MRFERHGDPSDLEEAIATGRRVVADSPVDHPDRATILANLGCALHSHAELDEAVTVHEQAVRATPPDDPDLAGRLTDLGGAFIARFQLTGARGDLRTAVRVLRKATR Target, Flp pilus assembly protein TadD from Actinoplanes campanulatus:
EKEKEKEKEKEKADDKYFKKLLKQIEALSKFISKRYPGVPSDPDDPDDPYGQAKKLLKSLKEKGGSKDEGLEALLLFLEAFEELEEKEEKKKKQ Starting binder, a 94-residue minibinder:

A model of the two together, with the target as the first chain:
């Protein structure tokens, strides 16, 4: 049994393809939808697919109830994706959004 | 035993989260340094978010910290960058 699957670009690409398929096949009210989206967003971020990572993390946050203990982590991941996109593109709107999102995560 | 395992799994997740956050903070600190070399900062000035952010980052690297402290450091660096960008924008318009 393998405990680690990171470091190989083809493994990351396969995880992204699988995650996209699972999201597409899952109903919007699926009880694990927020987790599926969050995992996909992290893989996209690691693969530098930053536009899609932001979109998917936004969906994960939206799918997370306001009192869910996972919400802070999902907001932090979203903020990280905005920072990464800002660092790559210089889009200052992403920096401002990251600050707003991360302040929500600290509450 | 189930409860102990759940609690240990949460501790691992929180530690992983803090380490991820610390990498983001270090990357942003390096980005700001490169973009604005030689910008003075005072870690003891409460009105200097760049100085405060550097002080907190140093403490987190040496002693560790909570995810909340990591988020605070990250927010301070983002605030510092926004201030530096605003000042640079005003210079270019003059």
């Amino acid at each position: 049994m393998r405990f680690e699957r990171h470091g190989d670009p083809s493994d990351l690409e396969e995880a992204i393809a699988t995650g996209r398929r699972v999201v597409a096949d899952s109903p919007v009210d699926h009880p694990d939808r927020a987790t599926i989206l969050a995992n996909l967003g992290c893989a996209l971020h690691s693969h530098a697919e930053l536009d899609e990572a932001v979109t998917v993390h936004e969906q994960a946050v939206r799918a997370t109830p306001p009192d869910d203990p996972d919400l802070a982590g999902r907001l932090t991941d979203l903020g990280g994706a905005f920072i990464a996109r800002f660092q790559l593109t210089g889009a200052r709107g992403d920096l401002r959004t990251a600050v707003r999102v991360l302040r929500k995560a600290t509450r | 035993e189930k409860e102990k395992e759940k609690e240990k799994e949460k501790e691992k997740a929180d530690d992983k989260y803090f380490k991820k956050l610390l990498k983001q903070i270090e990357a942003l600190s390096k980005f700001i340094s490169k973009r604005y070399p030689g910008v003075p900062s005072d870690p003891d000035d409460p009105d200097d978010p760049y100085g405060q952010a550097k002080k907190l980052l140093k403490s987190l690297k040496e002693k560790g910290g909570s995810k909340d402290e990591g988020l605070e450091a990250l927010l301070l660096f983002l605030e510092a960058f926004e201030e530096l960008e605003e000042k640079e924008e005003k210079k270019k318009k003059q």

The structures and the changes in binding described here are all computed; none has been measured. The binder meets the target with two of its helices, helix 1 and helix 3. The target's site is mostly helical and largely greasy, with A72, G73, I83, F86, L95, V99, L102 and A105 offering nonpolar surface. Charged residues, notably D77, R92 and R103, lie among them.

In the starting model, binder helix 1 places Y17 against G73 and T76, K20 in a salt bridge with D77, and F31 against F86. Helix 3 supplies a row of leucines: L71 meets A105 and T106, L74 meets I83 and L102, L75 meets V99, L102 and R103, and L78 meets I83, L95 and V99. Further along, F81 touches F86 and L95, E82 lies against L95, and E85 and E89 both form salt bridges with R92. Each round below tests mutations on the working design, meaning the best-ranked version so far.

## Round 1

Four mutations are made together: F to Y at position 31, L to I at 71, F to M at 81 and E to K at 85. The combination ranks worse than the starting design, which remains the working design. Before the change, F31 and F81 both touch F86, L71 covers A105 and T106, and E85 pairs with R92. The variant yields no reliable binding arrangement, so its contacts cannot be compared. One likely contributor is K85, which would bring a positive charge towards the positive R92, but the four effects cannot be separated.

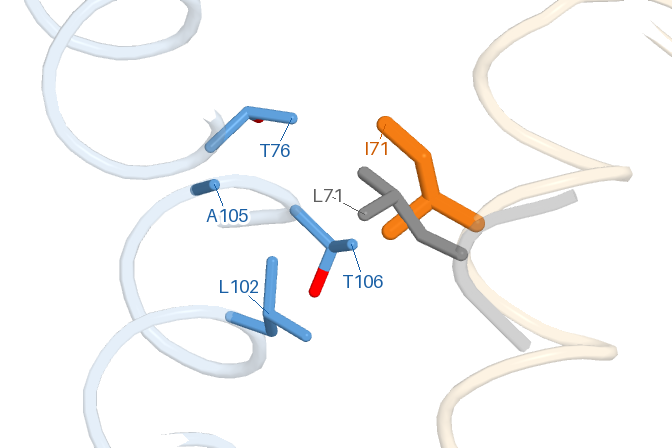
Close-up of L to I at position 71, with the old side chain gray, the new one orange and target residues T76, L102, A105 and T106 blue. Only one of the repeated predictions is pictured each time, with dashes for its possible hydrogen bonds; the text follows the consensus of the predictions, so the two can differ.

## Round 2

Helix 3 now receives E to Y at position 82 and E to W at 85. The pair is disfavored by the calculation, and the working design is unchanged. E82 originally lies against L95, while E85 forms a salt bridge with R92. Both replacements are large aromatics, and the model again finds no dependable pose. Losing the negative charge opposite R92 may be part of the cost, though nothing here isolates either mutation.

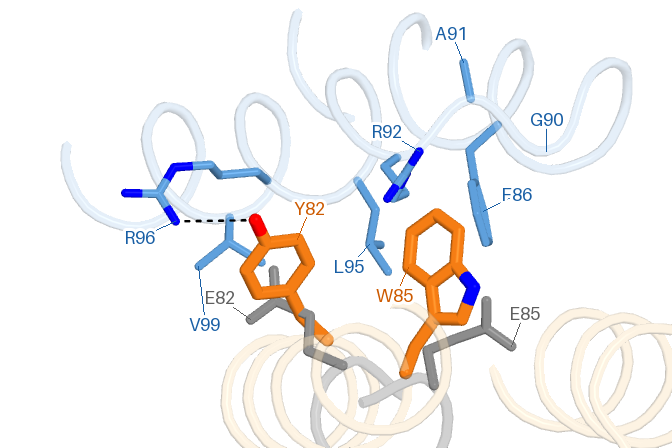
Close-up of E to Y at position 82 and E to W at 85, with target residues F86, G90, A91, R92, L95, R96 and V99.

## Round 3

The mutations are F to Y at position 31, L to H at 75, E to V at 79 and F to H at 81. Together they are predicted to be nearly neutral, and the working design is kept. Y31 still touches F86 and adds Q87, and H81 retains the contacts of F81 with F86 and L95. At position 75, though, leucine's contacts with V99, L102 and R103 shrink to a slight touch on R103. Position 79 has no steady target contact either way. The binder also shifts: Q24 gains I83 and L28 gains F86 and L95, while L78 loses I83. These gains may offset the loss at 75, so the result does not show that histidine suits that position.

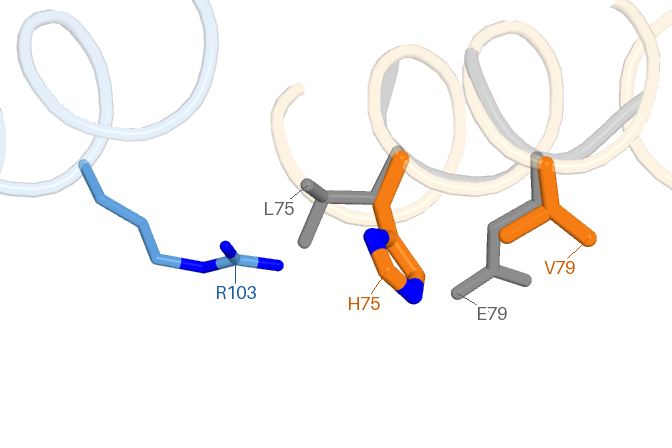
Close-up of L to H at position 75 and E to V at 79, with the old binder laid onto the new pose and target residue R103 shown.

## Round 4

This round combines Q to R at position 24, L to F at 28, L to A at 74 and L to P at 78. The predicted effect is strongly negative, and none of the four is carried forward. In the working design, L74 rests on I83 and L102, and L78 on I83, L95 and V99; Q24 and L28 make only marginal contact with G80 and Q87. The variant has no trustworthy pose. Proline commonly disrupts a helix when placed within it, and alanine is much smaller than leucine, so damage to helix 3 is a plausible cause, but an unproven one.

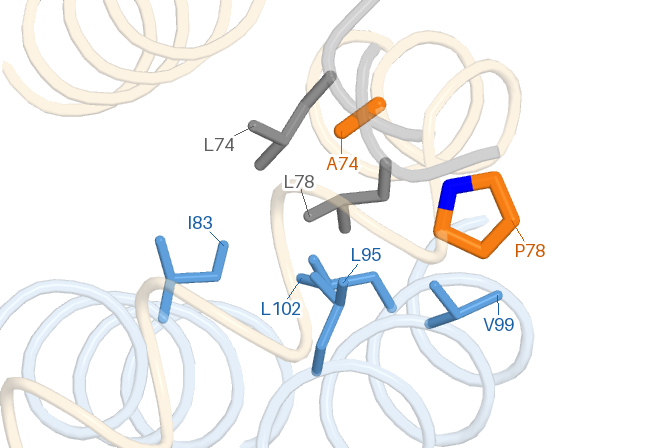
Close-up of L to P at position 78 and L to A at 74, with the variant laid onto the earlier pose and target residues I83, L95, V99 and L102.

## Round 5

Two mutations are paired: Q to I at position 24, in helix 1, and D to P at 68, near the start of helix 3. The pair is predicted to be helpful, and both enter the working design. Q24 only grazes G80, whereas I24 rests firmly against it, a reasonable gain for a nonpolar side chain on a small, uncharged residue. D68 has a marginal contact with T106 that P68 does not keep, and L78 loses L95. The contacts favor I24 as the source of the benefit, but the proline was not tested separately.

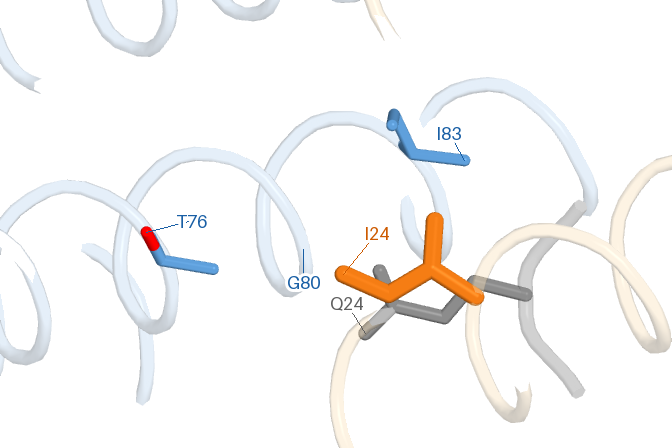
Close-up of Q to I at position 24, with target residues T76, G80 and I83.

## Round 6

The next set is A to S at position 27, F to W at 31, R to K at 35 and E to L at 85. It ranks far better than the working design, and all four mutations are adopted. A27 already bonds to Q87 through its backbone; S27 keeps that hydrogen bond and adds another to Q87. W31 retains F31's contacts with F86 and Q87, and its side chain gains a hydrogen bond to the backbone of Q87. L85 gives up the salt bridge with R92 but lies against both F86 and R92. Position 35 touches nothing on the target before or after.

L28 also gains F86, while Y17 loses G73, K20 loses its packing on D77 and I24 loses G80. The new contacts around F86 and Q87 probably outweigh these losses, although the gain belongs to the set, not to any one member.

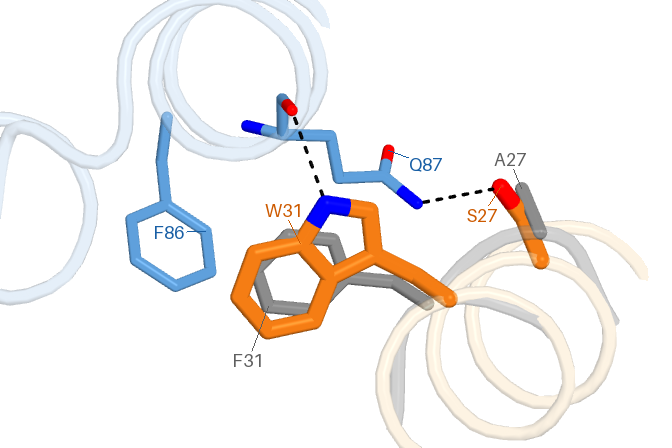
Close-up of F to W at position 31 and A to S at 27, with target residues F86 and Q87.

## Round 7

Helix 1 is changed twice, with L to H at position 21 and W to F at 31. The double mutant is predicted to bind far worse, so L21 and W31 stay. F31 still covers F86 and Q87 but lacks tryptophan's hydrogen bond to the Q87 backbone. H21 loses even the slight touch L21 had on T76, and nearby Y17 loses both its packing and its hydrogen bond there. Swapping a greasy side chain for a polar one at 21 may have disturbed this end of the interface, but the two mutations are not separated.

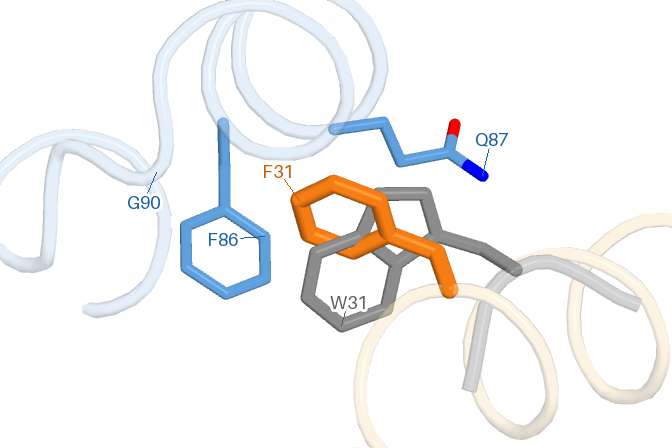
Close-up of W to F at position 31, with target residues F86, Q87 and G90.

## Round 8

A single mutation, L to A at position 57, falls in helix 2, away from the target. It is strongly disfavored by the calculation, and L57 is retained. Neither side chain makes a steady target contact, and the only recorded loss at the interface is L28's contact with F86. That seems too little to explain so large a drop. Alanine removes much of leucine's nonpolar bulk, so weaker packing inside the binder is a possible cause.

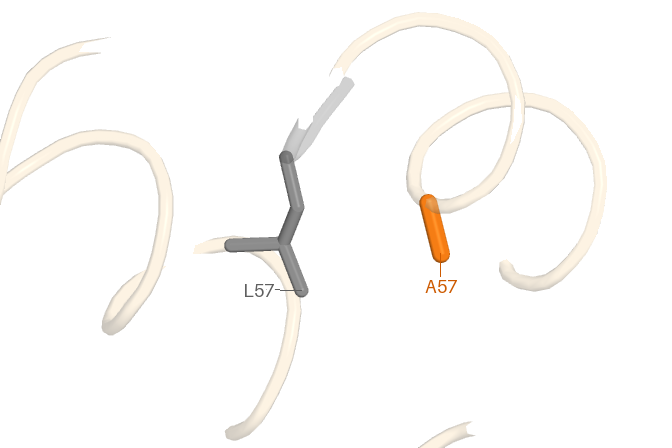
Close-up of L to A at position 57, with the old binder laid onto the new pose and no target residue close enough to be drawn.

## Round 9

Y to H at position 17 is tested alone. It ranks worse, and tyrosine stays in the working design. H17 keeps both the packing and the hydrogen bond that Y17 makes with T76, and even adds A72. L21 gains T76 as well, while L28 loses F86. On balance, these contacts do not explain the result.

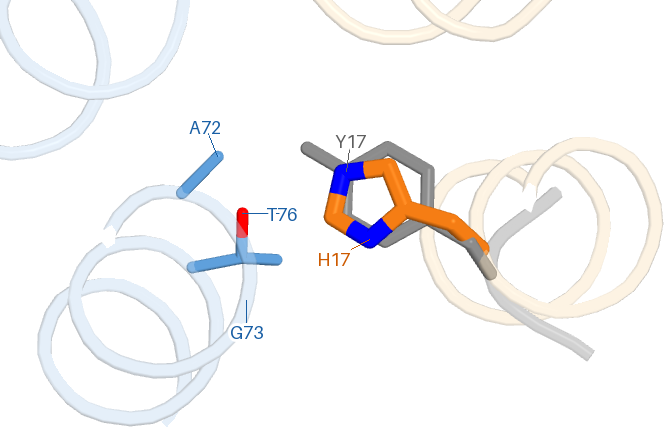
Close-up of Y to H at position 17, with target residues A72, G73 and T76.

## Round 10

The same position is now changed from Y to L. The calculation sees almost no difference, and Y17 is kept. Leucine cannot form tyrosine's side-chain hydrogen bond to T76, but it packs more widely, on A72, G73 and T76. L21 also gains T76. Against that, S27 loses both hydrogen bonds to Q87 and L28 loses F86. Better nonpolar coverage may roughly balance the lost polar contacts.

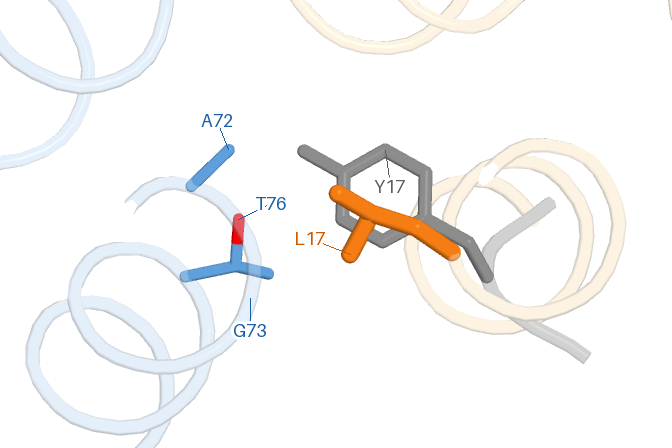
Close-up of Y to L at position 17, with target residues A72, G73 and T76.

## Round 11

W to F at position 31 is examined on its own. The predicted effect is negative, and W31 remains. F31 still packs on F86 and Q87, so the recorded difference is the missing hydrogen bond from tryptophan's side chain to the Q87 backbone. That loss is the likeliest reason for the drop. It also suggests that W31 contributed to the gain when it arrived with three other mutations.

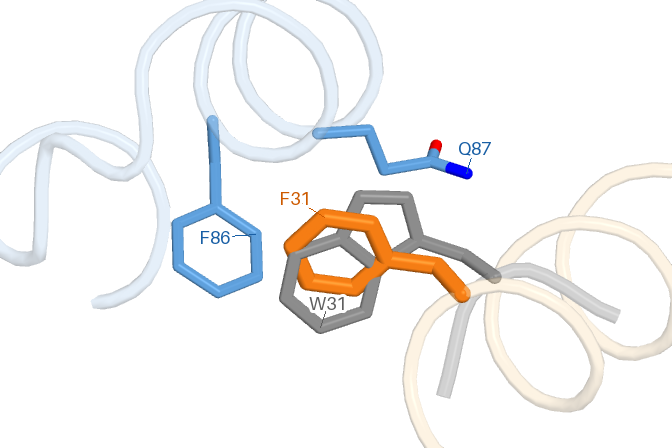
Close-up of W to F at position 31, with target residues F86 and Q87.

## Round 12

In helix 3, L becomes F at position 74. This ranks worse than the working design, which keeps its leucine. L74 touches L102; F74 touches both L102 and I83, so the extra contact brings no predicted benefit. The larger, rigid ring may fit less comfortably here, though the contacts themselves do not show why.

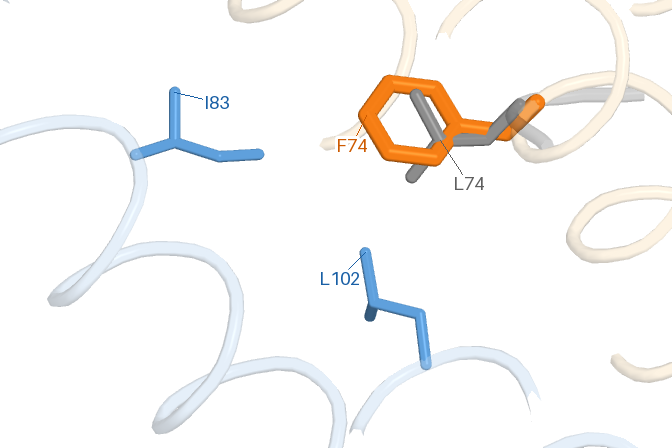
Close-up of L to F at position 74, with target residues I83 and L102.

## Round 13

E to K at position 89 reverses a charge in helix 3. The mutation is predicted to be harmful and is not carried forward. E89 forms a salt bridge with R92, while K89 has only a faint contact with it. Two positive side chains repel each other, which fits the loss. Y17 gains G73 in the new model, but L28 gives up F86.

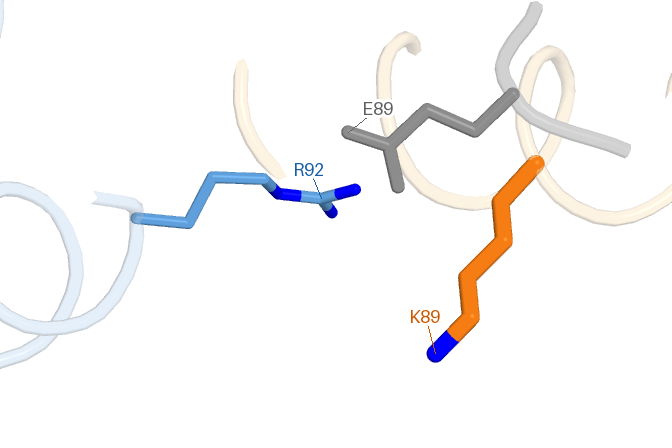
Close-up of E to K at position 89, with the old binder laid onto the new pose and target residue R92 shown.

## Round 14

K to L at position 67 alters the beginning of helix 3. It is predicted to bind better, and L67 joins the working design. K67 only brushes P69, whereas L67 packs on A72, a sensible match between nonpolar side chains. Y17 also changes partners: it gives up its hydrogen bond to T76, gains one to the G73 backbone and another to D77, and packs on G73.

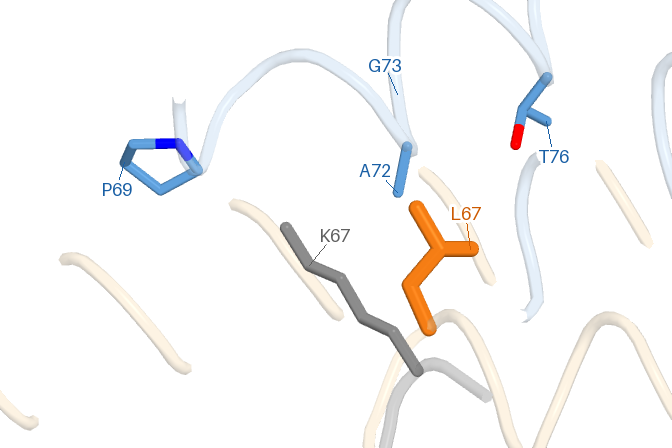
Close-up of K to L at position 67, with target residues P69, A72, G73 and T76.

## Round 15

Four mutations arrive together: S to R at position 27, P to S at 68, L to M at 71 and L to V at 78. The set ranks far worse, leaving the working design as it was. R27 has only a weak touch on Q87 in place of S27's two hydrogen bonds. S68 loses P68's contact with T106. M71 leaves T76, A105 and T106 for V99, L102 and R103, while V78 exchanges I83 for L95 and keeps V99.

The whole pose moves. K20 gains T76, but Y17 loses D77 and L28 loses Q87. Replacing compact serine with long, charged arginine may be one cause, but the blame cannot be divided.

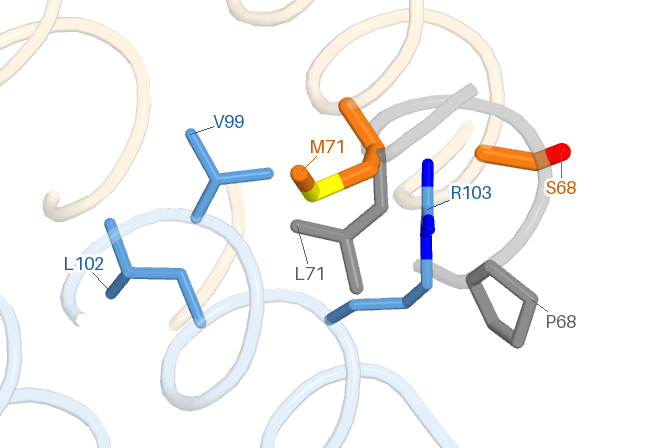
Close-up of L to M at position 71 and P to S at 68, with the old binder laid onto the new pose and target residues V99, L102 and R103.

## Round 16

L to I at position 28 is a subtle change between two nonpolar side chains of equal size. Even so, it is predicted to be highly unfavorable, and L28 stays. L28 covers I83, F86 and Q87; I28 keeps I83 and Q87 but misses F86. Y17 also loses its packing and hydrogen bond with D77. The different branching of isoleucine may explain the missed F86 contact, though the size of the drop is larger than these contacts readily explain.

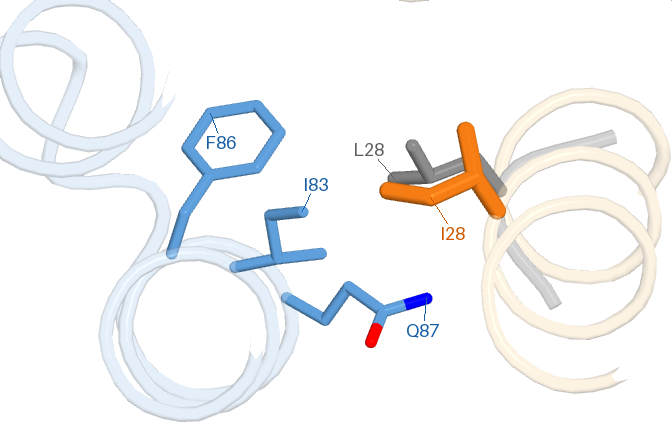
Close-up of L to I at position 28, with target residues I83, F86 and Q87.

## The final design

The best-ranked design is the one reached with K to L at position 67. It differs from the start by Q24I, A27S, F31W, R35K, K67L, D68P and E85L, and is predicted to bind far better than the starting binder.

EKEKEKEKEKEKADDKYFKKLLKIIESLSKWISKKYPGVPSDPDDPDDPYGQAKKLLKSLKEKGGSLPEGLEALLLFLEAFEELLEKEEKKKKQ Final binder:

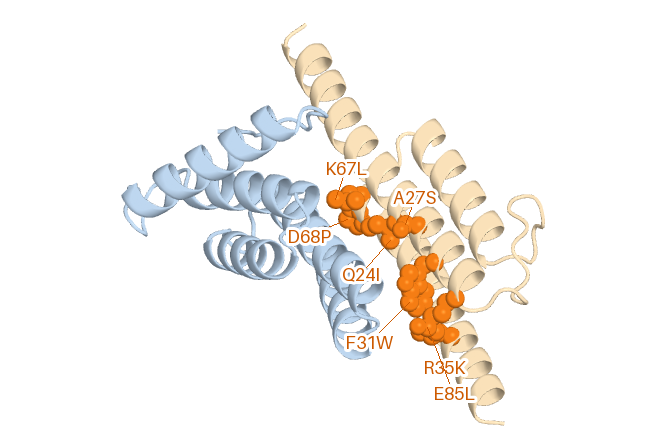
The whole final complex, with the target pale blue, the binder pale orange and the side chains that differ from the start shown as orange spheres.

## What this target wants from a binder

The predictions favor a mostly nonpolar surface on two helices, with a few well-placed polar contacts. The clearest single position is 31, beside F86 and Q87: it favors tryptophan, which combines aromatic packing with a hydrogen bond to the Q87 backbone. Nearby, position 28 favors leucine over isoleucine. Serine at 27 makes two hydrogen bonds to Q87, but its own share of the gain is untested.

Position 17 tolerates tyrosine or leucine about equally in the one background where they were compared, while histidine ranks lower. At 67, a nonpolar leucine against A72 is preferred to lysine. Isoleucine at 24 also looks suitable, although it was tested only alongside proline at 68.

On helix 3, leucine is the safer choice at 74, where phenylalanine ranks worse. Leucines at 71, 75 and 78 cover the greasy surface in the final model, but their replacements were tested only in groups. Near R92, position 89 should stay negative rather than become positive. Position 85 accepts leucine within a successful set, so a salt bridge there does not seem essential.

The predictions advise against a positive charge at 89, and against trimming L57, which matters despite lying away from the target. Proline within helix 3 at 78, and arginine at 27, appeared only in sets that fared badly, so they call for caution rather than a firm rule.